The target is a YXWGXW repeat-containing protein from Acetobacteraceae.

Target sequence: MKWLNVGAAVFLVGIGSASAQPPPPNYAPIPPPRMEVVPPPPGGRVVWQPGHWHWDGYRYVWLGGHYVERRPHYGHYAEGRWMWAPHEGRYVWRPAHWE

Starting nanobody sequence, numbered sequentially: QVQLQESGGGLVQAGGSLRLSCAGSGRTSGINTVAWFRQAPGKEREFVSSIWWYEGITVYRDSVKGRFTIARDNAANAVYLQMNSLKPEDTAVYYCAASGANGEYDYWGQGTQVTVSS

Predicted complex (target, then binder):
């Protein structure tokens, strides 16, 4: 008896163990960050905004690091990422930003 | 269904300024992102700037950072691109585009010409 039902059950169990961050639909992975040399600050109250990849709707574009004026709410620079949006049933690109 | 209309293009000397407007009409309630793209003759369309509608996060291509500013006017259902310190290499047709979800732009304006003379 070819026990085919057991194989199907095993296959379904494997699907149910998906990671906490499901993969984006049909987009290439975010490329590794480019190496940057941080130059000395130009003076004033500035903070380094690191270079990062941005999804422009069609491709990843590298946006280079540069100094920006420090603002009170600048704690951590979060890189861009794909986020699952349950209300829309799809992945959305959340741009890099200060938190 | 969203319709987009660009305005504010024209001829300007290098170092000058222009303000582009992208006015939206129709059902705009599902828009996630508004972006400006540009295309010079014989070149590929390229990303210029975007604003994430919900949180107001702005993004700029490197060559326009510090010169261009994107902003929205919620009351007017419009997005502006303030372009300062214009250079001849900024010469292009500028398009606004809108996405119902990030990742794809479903709605496009017809474009507005920007010409920067040296």
């Amino acid at each position: 008896m070819k026990w085919l039902n057991v194989g199907a059950a095993v296959f379904l169990v494997g699907i149910g163990s998906a990671s906490a961050q499901p993969p984006p639909p049909n987009y290439a992975p975010i490329p590794p960050p480019r190496m940057e040399v941080v130059p000395p600050p130009p003076g004033g109250r500035v903070v380094w905004q690191p270079g990062h990849w941005h999804w422009d709707g069609y491709r990843y574009v590298w946006l280079g690091g540069h100094y920006v004026e420090r603002r009170p709410h600048y704690g951590h620079y979060a890189e861009g990422r794909w986020m699952w949006a349950p209300h829309e049933g799809r992945y959305v690109w959340r741009p890099a930003h200060w938190e | 269904q969203v319709q987009l209309q660009e305005s504010g293009g024209g001829l300007v000397q290098a170092g000058g300024s222009l303000r582009l407007s992208c006015a939206g009409s129709g059902r705009t309630s599902g828009i996630n992102t508004v972006a400006w793209f540009r295309q010079a003759p014989g070149k590929e369309r390229e990303f210029v700037s975007s604003i994430w509608w919900y949180e107001g996060i702005t993004v700029y291509r490197d060559s326009v950072k510090g010169r261009f500013t994107i902003a929205r006017d919620n009351a007017a259902n419009a997005v502006y691109l303030q372009m300062n310190s214009l250079k001849p290499e900024d010469t292009a047709v500028y398009y606004c585009a809108a996405s119902g979800a990030n990742g794809e732009y479903d709605y496009w304006g017809q474009g507005t010409q920007v010409t920067v003379s040296s």

All structures and binding outcomes described here are computational predictions rather than measurements.

The first variant, E55Y + V59T, alters CDR2 of the starting design, which serves as the initial reference. Binder E55 forms a salt bridge with target R94, while binder V59 rests against target H54 and P95. The variant is predicted to be a much worse binder, and no reliable bound structure emerges. Tyrosine cannot supply the negative charge that complements R94, and threonine puts a hydroxyl into a largely nonpolar contact, so either mutation could be responsible.

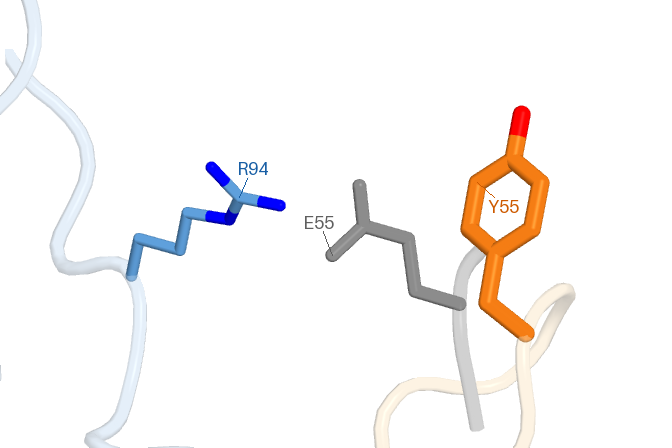
E55Y overlaid on the reference pose near target R94, with the old side chain in gray, the new one in orange and target residues in blue. Only one of the repeated predictions is pictured each time, with dashes for its possible hydrogen bonds; only those that persist from model to model count as bonds in the text.

V59I + G103L + Y105Q combines another change at V59 with two in CDR3, where G103 grazes target W55, G57 and W82, and Y105 lies against target G57 and Y58. Predicted affinity is far lower than that of the reference. The binding mode is uncertain, but leucine may need more room than the glycine site offers, and glutamine replaces an aromatic surface with a flexible polar one.

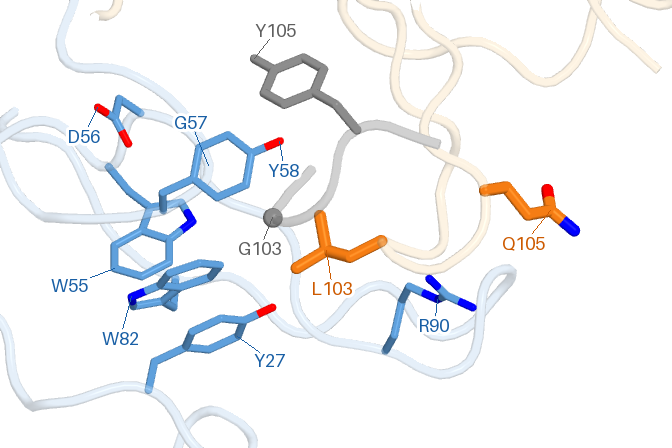
G103L and Y105Q overlaid on the reference pose, near target W55, G57, Y58 and W82.

E55Y + G103W again replaces the binder's partner for target R94, along with the glycine near target W55 and W82. The interface is expected to bind much more weakly, and the nanobody cannot be placed with confidence. Loss of the salt bridge and crowding by the large indole ring are both plausible causes.

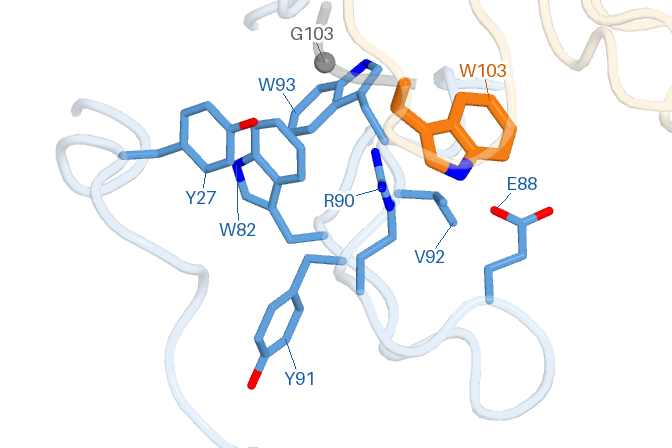
G103W overlaid on the reference pose, near target W82, R90, V92 and W93.

N102D + Y105W is confined to CDR3. Binder N102 contacts target V92 and W93 and hydrogen-bonds to the W93 backbone, while Y105 meets target G57 and Y58. The prediction is of a far poorer binder with no settled orientation. Aspartate keeps the shape of asparagine but trades its hydrogen-bond donor for a charge, and tryptophan may be too broad for position 105.

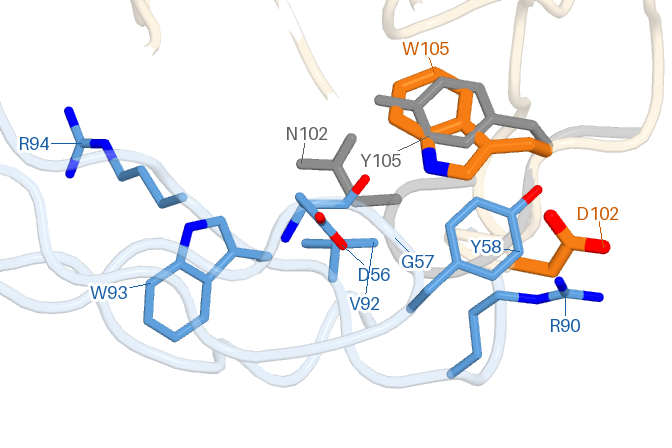
N102D and Y105W overlaid on the reference pose, near target G57, Y58, V92 and W93.

In S50T + Y54F + A101D, the original S50 and Y54 of CDR2 only brush target H54 and E88, respectively, and A101 of CDR3 sits against target R90. Computed affinity falls far below the reference, without a dependable model of the complex. Although aspartate could in principle pair with R90, it may instead be repelled by nearby target E88. The effects of the two conservative mutations cannot be separated from it.

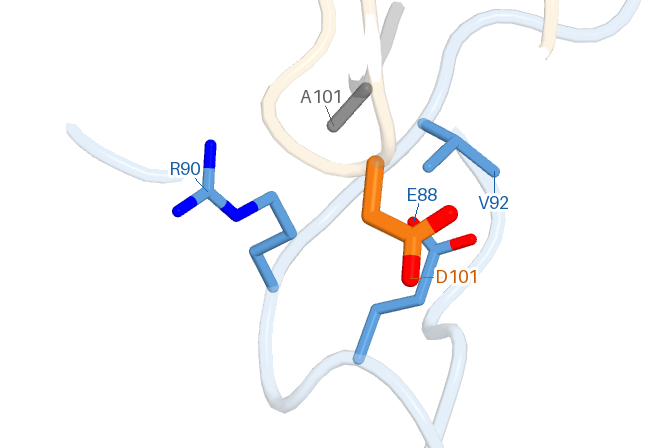
A101D overlaid on the reference pose, near target E88, R90 and V92.

V59I + N102L replaces the valine on target H54 and P95 and the asparagine bonded to the target W93 backbone. This interface is predicted to bind worse, though the decline is milder than the preceding ones. Its geometry is unresolved. Leucine cannot make the side-chain hydrogen bond, and the extra carbon of isoleucine may fit poorly.

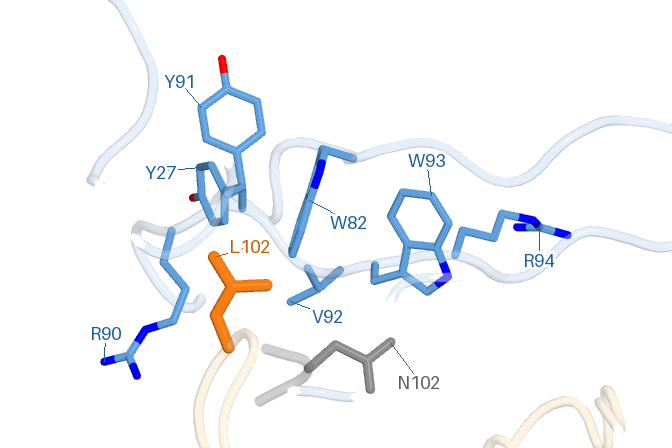
N102L and its surroundings, including target W82, V92 and W93.

W52N + I57V + Y105V shrinks three binder side chains. In CDR2, W52 covers target V92 through P95 and I57 touches target P95 and H97, while Y105 in CDR3 adjoins target G57 and Y58. The result is a much weaker predicted binder, with no credible docked arrangement. Removing the broad tryptophan surface is a likely cause, although it is not tested alone.

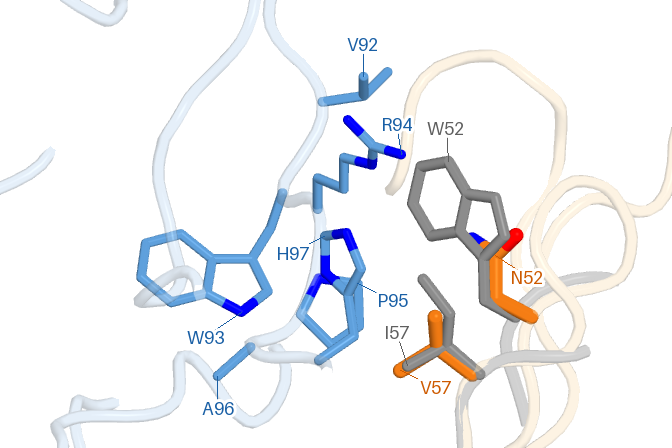
W52N and I57V overlaid on the reference pose, along target V92 through H97.

Y54R + V59F changes the binder tyrosine that skims target E88 and the valine beside target H54 and P95. Modelled affinity is far lower, and the pose is uncertain. Any attraction between arginine and E88 appears insufficient, perhaps because phenylalanine overfills the space that valine occupies.

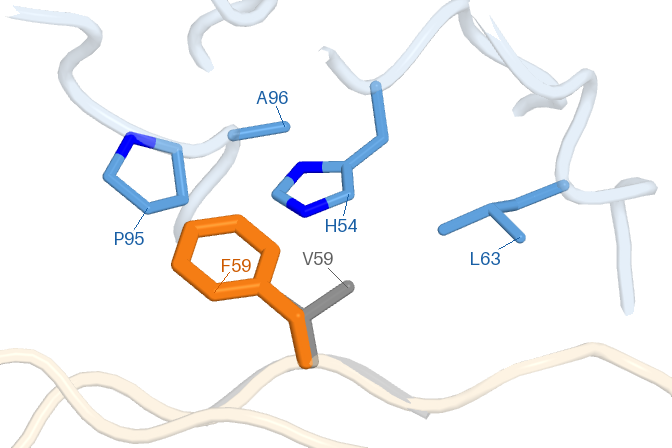
V59F overlaid on the reference pose, near target H54, L63 and P95.

A101L + Y105V replaces the CDR3 alanine against target R90 and the tyrosine against target G57 and Y58. The interface is predicted to bind far better, and this variant becomes the reference, carrying both mutations forward. L101 keeps the R90 contact, V105 keeps G57 but gives up Y58, and binder framework residue F37 gains a contact with target D56. Leucine plausibly covers more of the arginine's aliphatic stem, while the compact valine may let the framework settle closer. Neither can be credited alone, but the result suggests that the loss with W52N + I57V + Y105V arises from its CDR2 mutations.

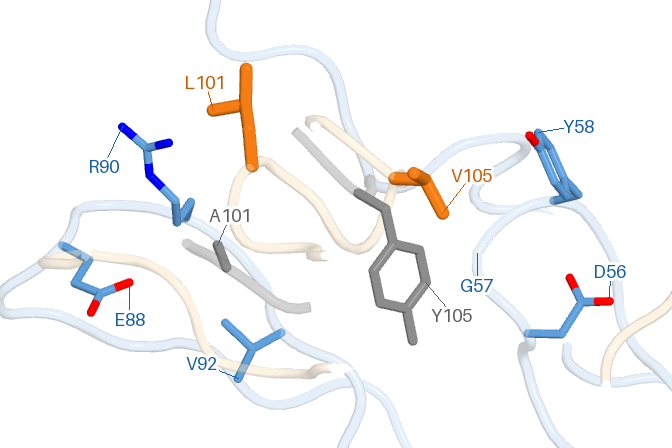
Y105V and A101L, with target D56, G57, Y58 and R90.

W52I + L101Y acts on this new reference, in which binder W52 contacts target M83, R94 and P95, and L101 contacts target R90. It is predicted to be a considerably worse binder and has no well-defined pose. Isoleucine is hydrophobic but probably cannot span the surface covered by an indole, and a rigid tyrosine ring may suit R90 less well than leucine does.

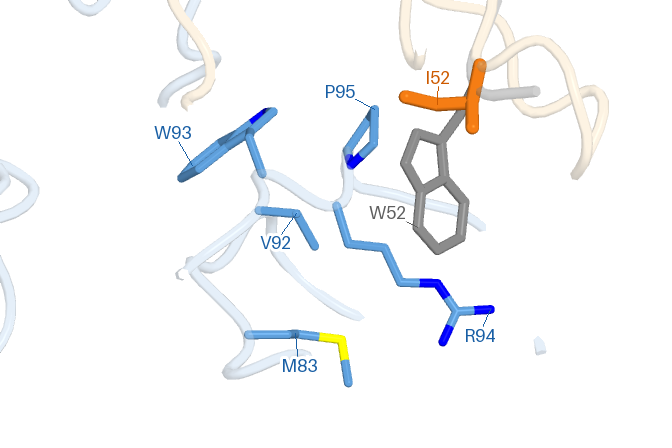
W52I and the neighbouring target residues M83, R94 and P95.

N32H + G100A + V105A involves N32 of CDR1, which leans on target V92, together with G100, in marginal contact with target R90 and V92, and V105, on target G57. Expected affinity is far below the reference. No trustworthy complex is obtained, but the added bulk at positions 32 and 100 could crowd V92, and alanine may be too short to maintain the G57 contact.

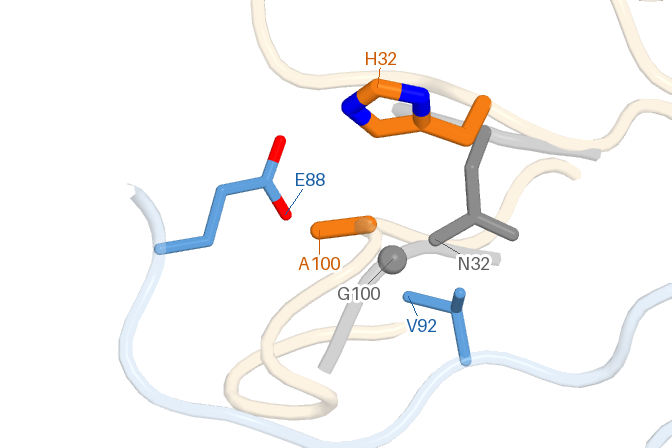
N32H and G100A overlaid on the reference pose, near target E88 and V92.

S50H + V59W + N102I changes two binder residues around target H54, which S50 grazes and V59 contacts along with P95. N102 now lies only lightly against target W82, R90 and Y91. The computed interface binds much more weakly and cannot be located reliably. Two added rings may overfill the space around H54, while isoleucine removes a polar group from CDR3.

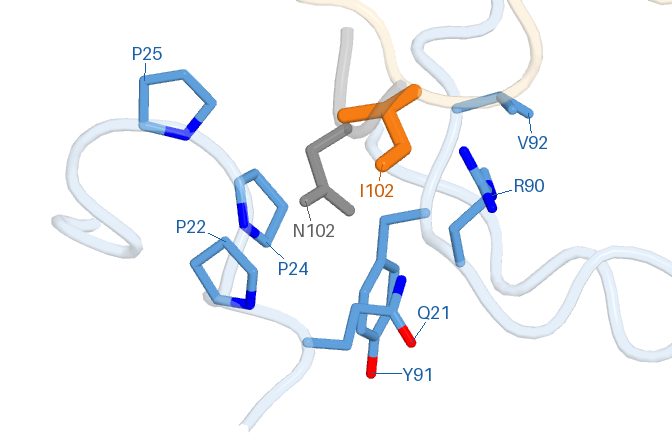
N102I overlaid on the reference pose, near target R90, Y91 and V92.

S50R + I57L + L101F replaces the serine near target H54, the isoleucine on target P95 and H97, and the leucine on target R90. The prediction is of a far worse binder, with its placement undetermined. Arginine is much longer than serine, and phenylalanine may share a poor fit with tyrosine at position 101. These larger changes could mask any effect of I57L.

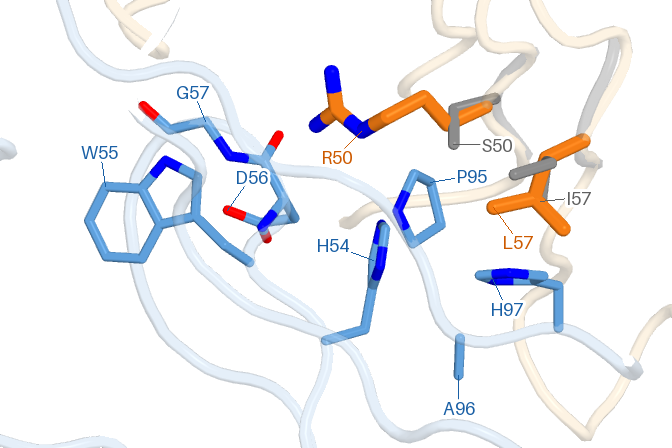
I57L and S50R overlaid on the reference pose, near target H54, P95 and H97.

G30D + N102D alters two peripheral residues: G30 of CDR1 just reaches target E88, and N102 skirts target W82, R90 and Y91. Predicted affinity drops sharply, and no convincing pose remains. Such slight contacts do not explain so large a loss, although repulsion between binder D30 and target E88, or a change in loop shape, could contribute.

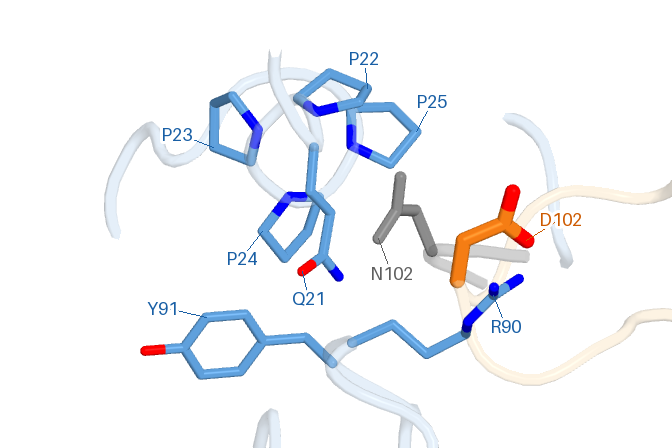
N102D overlaid on the reference pose, near target P22 through P25, R90 and Y91.

In N32S + I57L + G103S, the outgoing N32 contacts target V92, I57 contacts target P95 and H97, and G103 hydrogen-bonds through its backbone to target W55. The interface is predicted to bind better, and all three mutations pass into the new reference. S103 retains the W55 bond, nestles against target W82 and adds a hydrogen bond to the target W93 backbone. L57 preserves the contacts of isoleucine, whereas S32 has no persistent partner. Elsewhere, binder L101 reaches target E88, and binder Y54 loses a hydrogen bond to that residue. Serine at 103 is the likeliest source of the gain, being small enough to fit yet able to bond through its hydroxyl, but no variant isolates it.

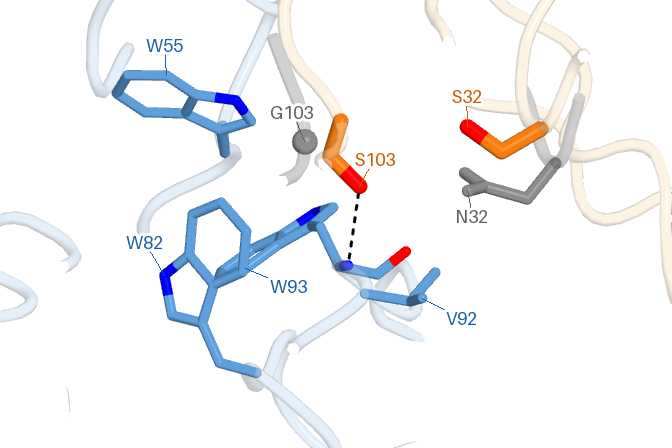
G103S and N32S, with target W55, W82, V92 and W93.

L57R + S103R replaces the binder leucine on target P95 and H97 and the serine that engages target W55, W82 and W93. This is predicted to be a much poorer binder, with no secure pose. Arginine probably overfills position 103, as leucine and tryptophan may also do, and at 57 it brings a charge to a largely nonpolar contact.

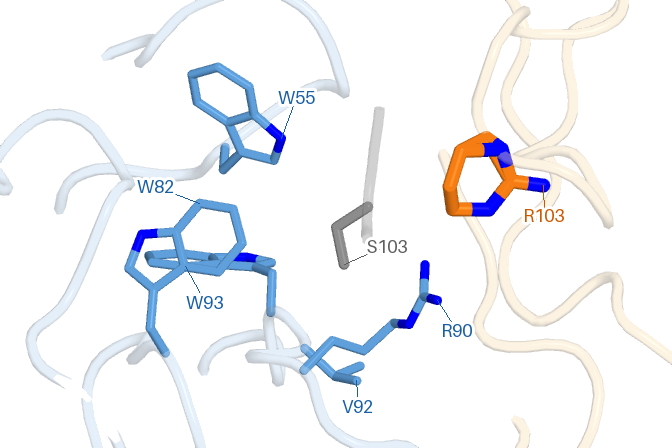
S103R overlaid on the reference pose, near target W55, W82 and W93.

L57F + N102E changes the same leucine on target P95 and H97, along with the asparagine at the margin of target W82, R90 and Y91. Computed affinity is far lower than that of the reference, and the binding mode is unclear. Phenylalanine may be too bulky at 57. Every variant that replaces N102 also scores as a loss, so the asparagine may support the loop's conformation, though it is never mutated alone.

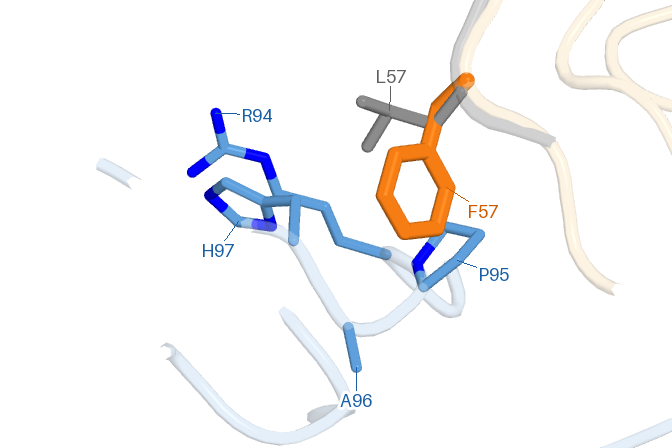
L57F overlaid on the reference pose, near target R94, P95 and H97.

The best design overall is therefore N32S + I57L + A101L + G103S + Y105V, which has a confidently modelled interface and is predicted to bind far better than the starting nanobody.

Final sequence: QVQLQESGGGLVQAGGSLRLSCAGSGRTSGISTVAWFRQAPGKEREFVSSIWWYEGLTVYRDSVKGRFTIARDNAANAVYLQMNSLKPEDTAVYYCAASGLNSEVDYWGQGTQVTVSS

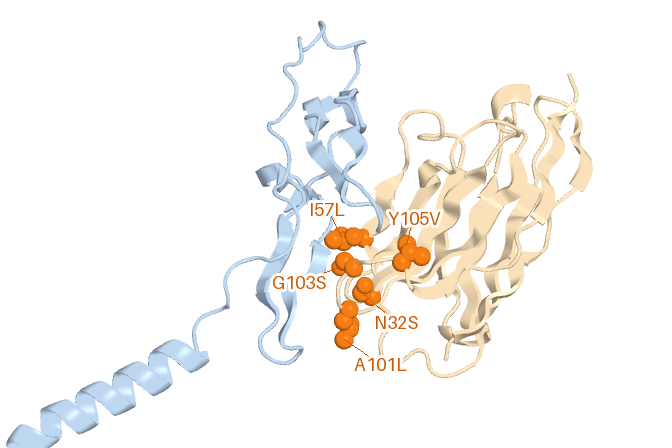
The whole final complex, with the target in pale blue, the binder in pale orange and the side chains that differ from the start as orange spheres.

Because every variant combines mutations, the preferences at individual positions remain inferences. In CDR2, the predictions favor a broad aromatic at binder position 52, where tryptophan covers target V92, R94 and P95 and bonds to the W93 backbone, and an acidic residue at 55 to pair with target R94. They favor leucine or isoleucine at 57, against target P95 and H97, and valine at 59, against target H54 and P95. The binder framework completes the interface, with F37 and F47 on target D56, F47 also on H54, E44 paired with target R59, and D62 and K65 along target L63, G64 and H66. These framework positions are never varied.

In CDR3, the predictions favor side chains of modest size: leucine at 101 against target E88 and R90, the original asparagine at 102, a small hydroxyl-bearing residue at 103 among target W55, W82 and W93, and valine at 105, which contacts target G57 and shares a backbone hydrogen bond with it. They argue against bulky replacements at binder positions 50, 59 and 103, aromatic rings at 57 and 101, added negative charge at 30, 101 and 102, and the loss of W52 or E55.